The target, a Cro/C1-type HTH DNA-binding domain-containing protein from Chitinophaga, poses a problem of mixed chemistry. Its helices expose greasy side chains among polar and charged ones, while a neighboring lysine-rich stretch offers a tryptophan and backbone groups available for hydrogen bonding. A binder has to cover the nonpolar surface without leaving buried polar groups unpartnered.

Target sequence: MRIGESKRHNISALIKKGIDGIVAGKTAEGSDKGIRNFQELLEFASLTDLSEDADFHKSTLHKKILQPHLMKIEECIKLAEILYVTPQHIMSLALNEMKWKPAKKSV

Starting binder, a 79-residue minibinder: SVTVTAPNGNWYRASVIKDEDGKELVEATFTFKGKKYIAEYEIGEQKPKNDEELKLLMEVMLMHMPQYYPDFDLEEFLQ

Backbone model:
Amino acid sequence: MRIGESKRHNISALIKKGIDGIVAGKTAEGSDKGIRNFQELLEFASLTDLSEDADFHKSTLHKKILQPHLMKIEECIKLAEILYVTPQHIMSLALNEMKWKPAKKSV
Amino acid sequence: SVTVTAPNGNWYRASVIKDEDGKELVEATFTFKGKKYIAEYEIGEQKPKNDEELKLLMEVMLMHMPQYYPDFDLEEFLQ
């Protein structure tokens, strides 16, 4: 079963809200949290629907949701297409669980 | 490597580098108000396979710069 159009738009708004909050340093609490990682995405779309729409094997997608560092950039692009967000939004969800080294100033 | 120049002349650049242990990183540099900001991203399976993917990763890194540097105004940087 594919993800419905209305649901895609709802998920899109929640991802944008979640990423905006992360970038702004806002606390992830309450209904204004949005979607801030891949596991939270499963609260709004089934693994089966995501896998079918994004052309993943179901077990492969589940593994990558649990281990976001395994998500390839091309896979993020595909997820962005089906969820009506930018590839950068999807890649930011993966960064939530990866080691990210902030900038070092240089002379 | 990939370099992008904003209309105001600010520029940002990313390349894949290796650290002392041979681990691959994406290193991004952002020039803003006479300062050079550097960010590093440790590559797992997310190695950019071409310049297009490297640019995407660089732009994600840019998007998160204000999270770590309050004086980094993304809108002003891209003017």
């Amino acid at each position: 079963m594919r993800i419905g159009e209305s649901k895609r738009h709802n998920i899109s708004a929640l991802i944008k809200k979640g990423i905006d909050g992360i970038v702004a340093g806002k606390t992830a609490e309450g209904s204004d949290k949005g979607i801030r990682n891949f596991q939270e995405l499963l609260e709004f779309a089934s693994l089966t629907d995501l896998s079918e729409d994004a052309d993943f094997h179901k077990s492969t997608l589940h593994k990558k949701i649990l281990q976001p560092h395994l998500m390839k950039i091309e896979e993020c692009i595909k997820l962005a297409e089906i969820l009506y967000v930018t590839p950068q939004h999807i890649m930011s969800l993966a960064l939530n669980e990866m080691k990210w080294k902030p900038a070092k100033k240089s002379v | 490597s990939v370099t992008v120049t904003a209309p105001n002349g600010n520029w940002y650049r990313a390349s894949v580098i290796k650290d002392e242990d041979g681990k691959e990183l994406v290193e991004a540099t952002f020039t803003f108000k006479g300062k050079k900001y550097i960010a590093e991203y440790e590559i797992g399976e997310q190695k950019p396979k071409n310049d297009e993917e490297l640019k995407l990763l660089m732009e994600v890194m840019l998007m998160h710069m204000p999270q770590y540097y309050p004086d980094f105004d993304l809108e002003e940087f891209l003017q």

The binder meets this site with its fourth strand, its first helix and the adjoining loops. All structures and binding outcomes here are computed, and none has been measured. Each trial modifies the best design so far, and its swaps are carried forward only if predicted binding improves.

## Trial 1: G44K/Q67R

Following G44K/Q67R, the binder is predicted to bind about as strongly as before. In the binder's helix, Arg67 rests against target Ile22 and Val23 as glutamine did, probably using its nonpolar stem. Binder Lys44, in a loop, finds no lasting partner.

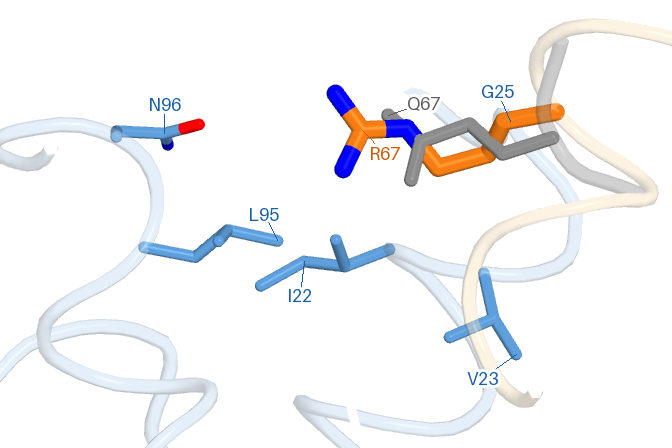
Q67R near target Ile22 and Val23, with the old side chain gray, the new one orange and target residues blue. Each close-up shows one of several predicted models, with close polar atoms joined by dashes; some don't hold up in repeat predictions, and the text doesn't count them.

## Trial 2: Y37G/E53K/Y68D

Against the best design so far, Y37G/E53K/Y68D is predicted to make a far poorer binder. No reliable complex emerges. Lysine at binder position 53 might seem to suit nearby target Glu74, but two binder rings vanish alongside it, including Tyr68, which lay against target Trp100 and Pro102. The cause cannot be separated out.

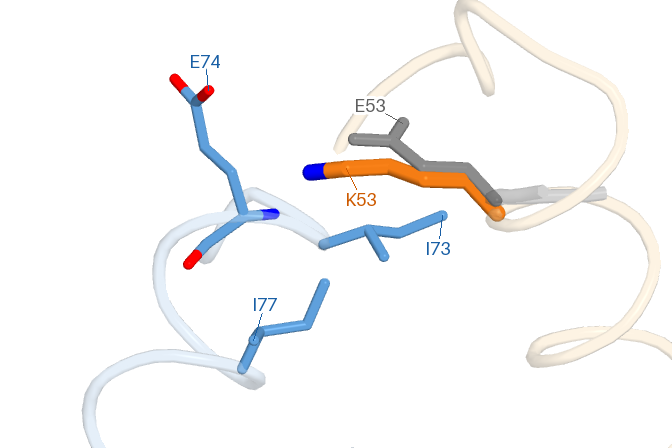
E53K, overlaid on the earlier design's pose, near target Ile73, Glu74 and Ile77.

## Trial 3: E45Q/Y68K

The E45Q/Y68K form is expected to grip the target about as tightly. Binder Gln45 keeps the loop's backbone hydrogen bond to target His69, which needs no side-chain charge. Binder Lys68 gives up tyrosine's hydrogen bond but still lies against target Trp100, so a ring appears dispensable here.

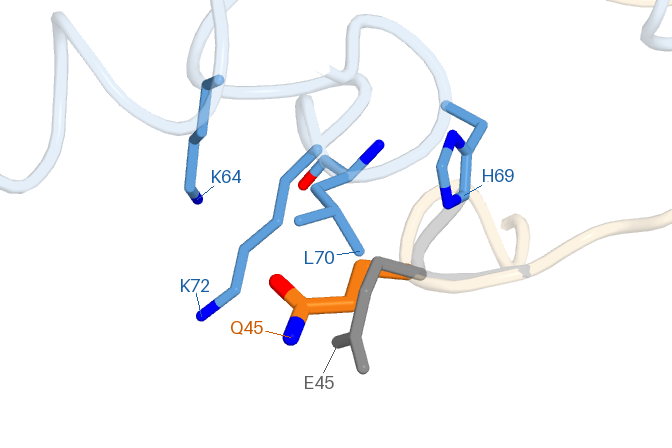
E45Q beside target His69 and Leu70.

## Trial 4: P48I/Q67W

P48I/Q67W shifts predicted binding sharply for the worse, and the binder has no dependable placement. Removing binder Pro48 may loosen its loop, or tryptophan may be too bulky where binder Gln67 met target Ile22 and Val23.

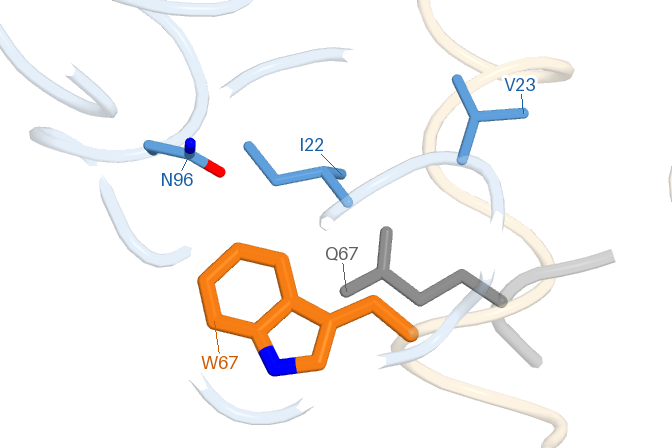
Q67W near target Ile22, Val23 and Asn96.

## Trial 5: I38V/Q46M

The I38V/Q46M variant is predicted to bind more avidly, and both swaps are carried forward. Binder Val38 preserves the strand's backbone bond to target Ala103. In the loop, binder Gln46 bonded to the backbone of target Met71 and touched Met98. Methionine also bonds to that backbone, and nestles against target Ile73, Met91 and Leu95. A flexible, nonpolar chain suits this greasy patch and is the likelier source of the gain.

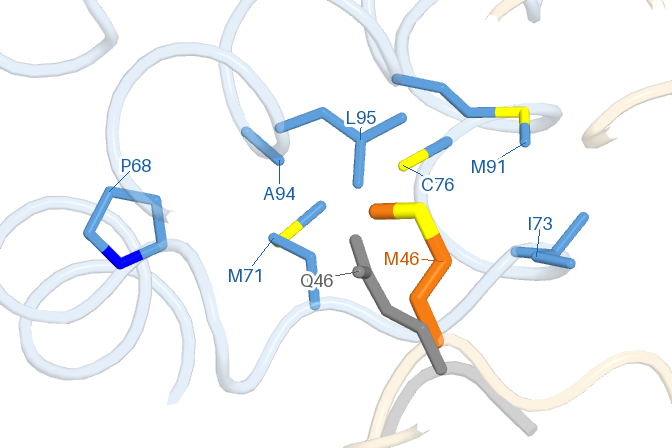
Q46M among target Met71, Ile73, Met91 and Leu95.

## Trial 6: E40L/Y41D

Following E40L/Y41D, modelled binding is stronger, so both strand swaps stay. The backbone bond from binder position 40 moves from target Lys101 to Ala103. Binder Tyr41 lay against target Leu95 and Met98, whereas Asp41 hydrogen-bonds to Trp100 and touches Pro102. The strand may be settling into a better alignment, though neither swap can be credited alone.

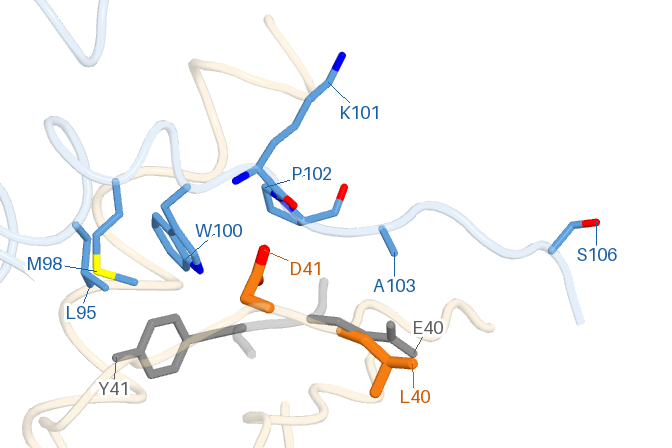
E40L/Y41D near target Leu95, Trp100, Lys101 and Ala103.

## Trial 7: K35E/K36T

K35E/K36T is predicted to leave a poorer binder than the best design so far. On the binder's strand, Glu35 now touches target Lys104, and Thr36 trades contact with target Val107 for a backbone bond to Lys105. Meanwhile, binder Asp41 loses target Pro102 and binder Leu56 loses target Ile77. New contacts at the edge may not repay losses nearer the center.

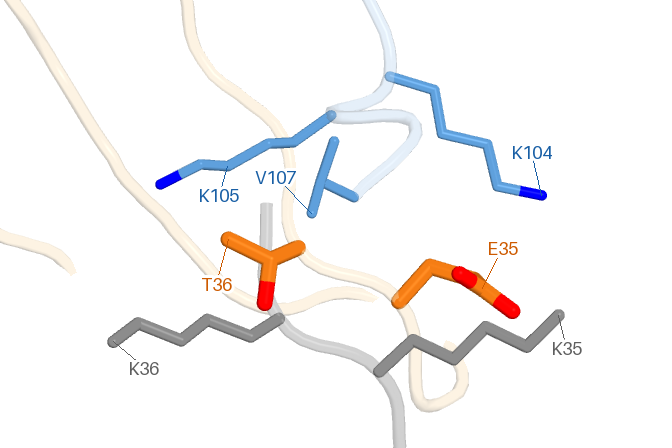
K35E/K36T beside target Lys104, Lys105 and Val107.

## Trial 8: D41L/E45N/L57Q

The D41L/E45N/L57Q form is expected to grip less tightly. Binder Leu41 reaches target Leu95 but cannot make aspartate's hydrogen bond to Trp100, and binder Gln57 brings a polar amide against target Ile73 and Met91. Either cost could outweigh the new bond from binder Asn45 to the backbone of target Leu70.

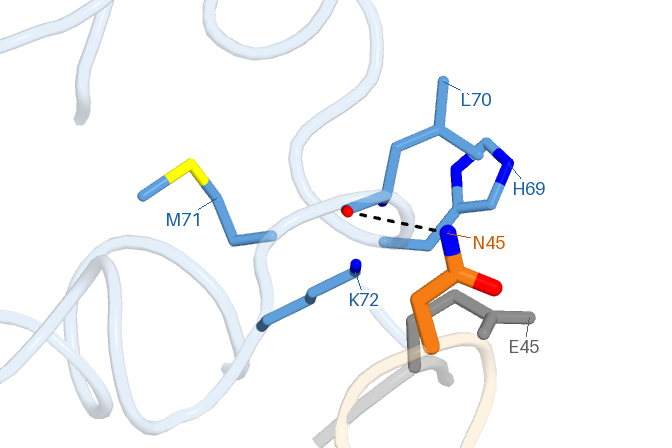
E45N beside target His69 and Leu70.

## Trial 9: V38R/Q67M

Placed in the best design so far, V38R/Q67M greatly weakens predicted binding. Binder Val38 had a backbone bond to target Lys105, while Arg38 only grazes the target's tail, perhaps repelled by its lysines. Binder Met67 touches target Ile22 in place of Val23, and binder Pro66 also loses Val23.

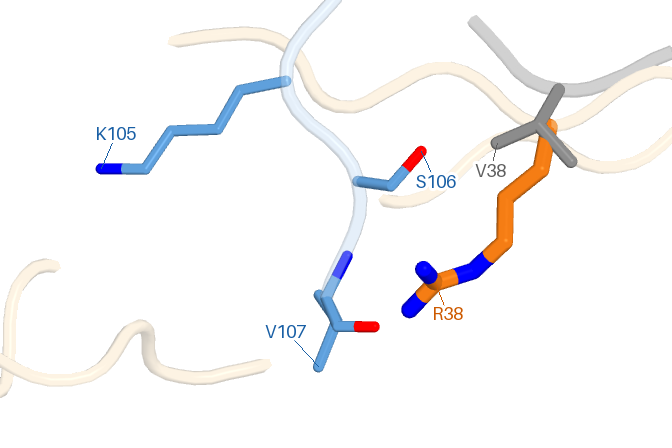
V38R near target Lys105, Ser106 and Val107.

## Trial 10: K35E/K36T/D41Q

The K35E/K36T/D41Q variant is predicted to bind more avidly, and all three swaps are kept. Binder Glu35 and Thr36 only brush the target and were unfavorable by themselves in trial 7, which points to D41Q as the helpful change.

Where aspartate bonded to target Trp100, the longer binder Gln41 hydrogen-bonds to the backbones of target Leu95 and Lys99 while lying against Leu95 and Trp100. Its amide can donate hydrogen bonds to backbone carbonyls, which a charged carboxylate cannot. Binder Leu40 and Glu42 also gain backbone bonds to target Lys101 and Lys99, apparently fastening the strands together.

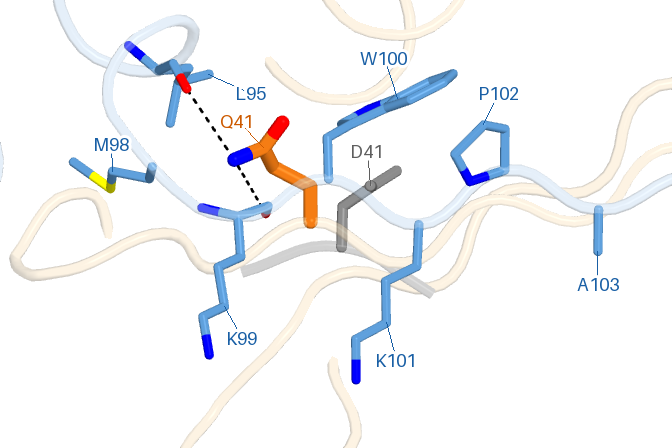
D41Q among target Leu95, Lys99 and Trp100.

## Trial 11: E59Q/P66V

Following E59Q/P66V, the binder is predicted to bind much more weakly. In its helix, Gln59 still bonds to target Gln88 and Val66 still touches target Val23. Elsewhere, binder Gln41 loses its bond to target Leu95 and binder Met63 loses target Ile19. Replacing proline may reshape the helix, but the contacts explain little of so large a drop.

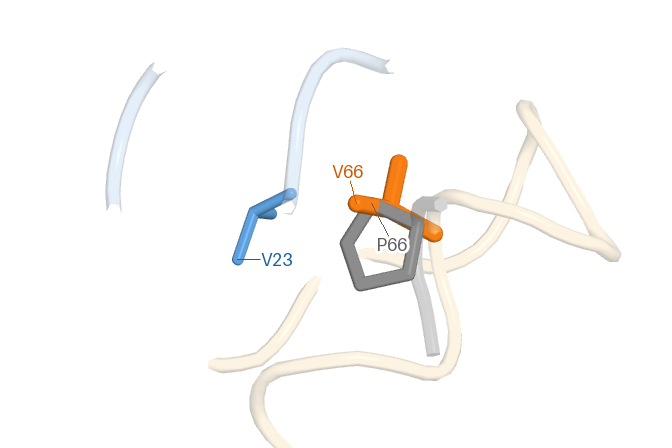
P66V beside target Val23.

## Trial 12: L40N/P48E

L40N/P48E is predicted to yield a far poorer binder. Binder Asn40 keeps the backbone bond to target Lys101 but loses leucine's side-chain contact with it. Binder Glu48 only skims target Ile73, as proline did. These small changes do not account for the outcome, and lost loop rigidity is one possibility.

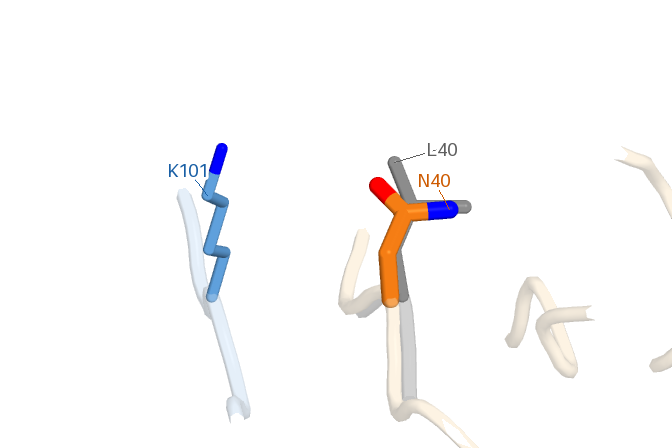
L40N beside target Lys101.

## Trial 13: E35K/Q41E/E53I

The E35K/Q41E/E53I form is expected to grip far less tightly, and no credible complex forms. Glutamate at binder position 41 has glutamine's shape but cannot donate its bonds to the backbones of target Leu95 and Lys99. Binder Lys35 was tolerated earlier, but replacing binder Glu53, which lay against target Ile73, could share the blame.

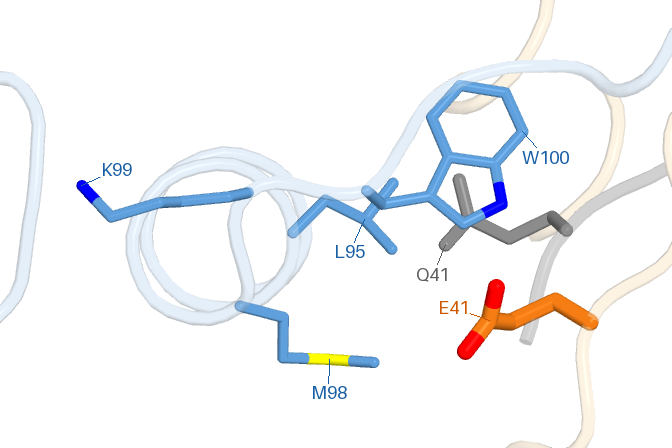
Q41E near target Leu95, Lys99 and Trp100.

## Trial 14: E42D/M61D/Y69Q

E42D/M61D/Y69Q shifts computed binding strongly in the unfavorable direction. Binder Asp42 loses the backbone bond to target Lys99 and touches Met98 instead. Binder Asp61 scarcely reaches target Trp100, which methionine covered, and binder Gln69 gives up tyrosine's bond to the backbone of target Ala103. All three shorter side chains plausibly loosen the hold on this stretch.

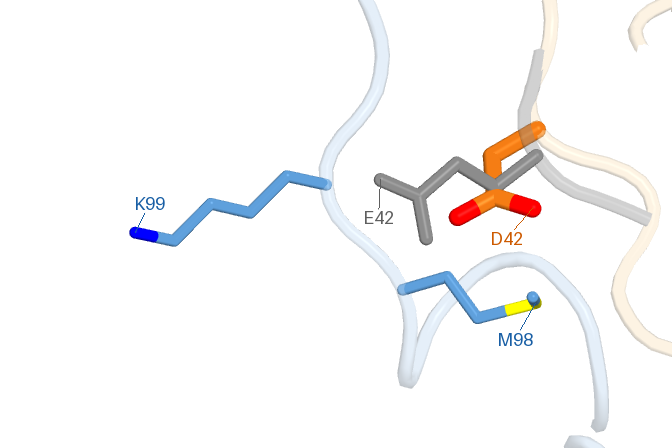
E42D beside target Met98 and Lys99.

## Trial 15: Y37I/K49R/H64W

The Y37I/K49R/H64W variant is predicted to bind far less avidly. Binder Trp64 spreads across target Leu95, Asn96 and Trp100 but sacrifices histidine's hydrogen bond to Ser92. Binder Arg49 fails to keep lysine's salt bridge to target Glu74, and binder Ile37 loses tyrosine's faint contact. Added bulk seems a poor trade for paired polar groups.

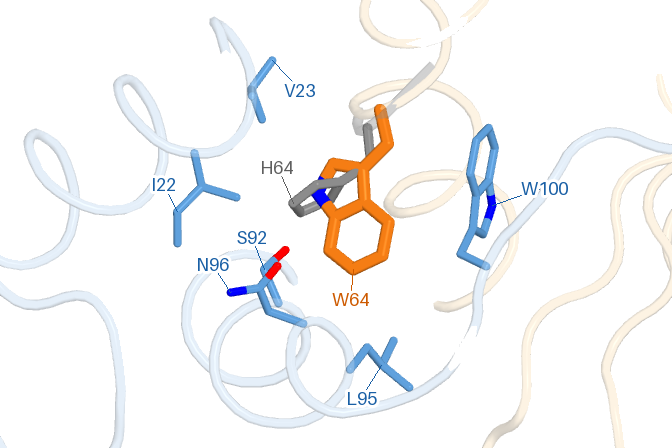
H64W among target Ser92, Leu95, Asn96 and Trp100.

## Trial 16: I43L/K49R/L56N

Following I43L/K49R/L56N, predicted binding is much weaker, with no trustworthy docking. I43L is a conservative change at a marginal loop contact. The likelier suspects are K49R, which again alters the partner of target Glu74, and L56N, which makes a helix position facing target Met91 polar.

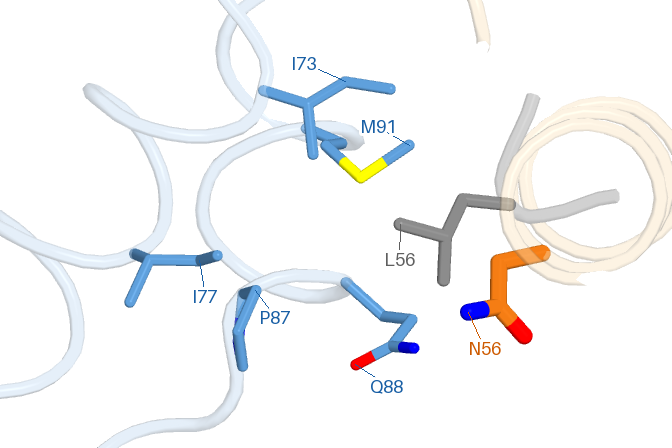
L56N near target Gln88 and Met91.

## What the target asks for

The best design overall comes from trial 10. It carries K35E/K36T/I38V/E40L/Y41Q/Q46M and is predicted to bind far better than the starting binder.

Final binder: SVTVTAPNGNWYRASVIKDEDGKELVEATFTFKGETYVALQEIGEMKPKNDEELKLLMEVMLMHMPQYYPDFDLEEFLQ

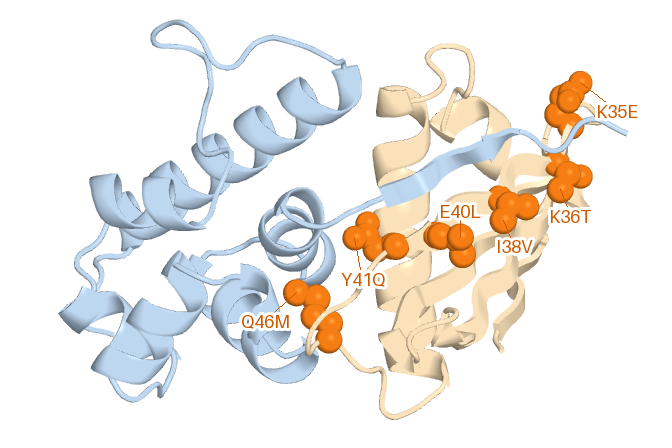
The final complex, with the target pale blue, the binder pale orange and side chains that differ from the start as orange spheres.

The predictions favor nonpolar cover for target Ile73, Met91 and Leu95, supplied by binder Met46, Leu56, Leu57 and Val60, and for target Trp100, supplied partly by binder Met61 and Met65. They also favor backbone pairing from binder positions 40 and 42 to target Lys101 and Lys99. Between those positions, glutamine at 41 appears best suited, offering both a stem for packing and an amide that donates hydrogen bonds.

Around this core, the favored design keeps binder Lys49 paired with target Glu74, binder His64 with target Ser92, and binder Tyr69 with the backbone of target Ala103. Binder positions 44, 45, 67 and 68 accept some long polar substitutes.

The predictions argue against short polar residues on the greasy contacts, arginine at binder positions 38 or 49, tryptophan at 64 or 67, and replacing binder Pro48, Glu53 or Pro66. Each of these warnings comes from swaps made in combination, so none is established on its own.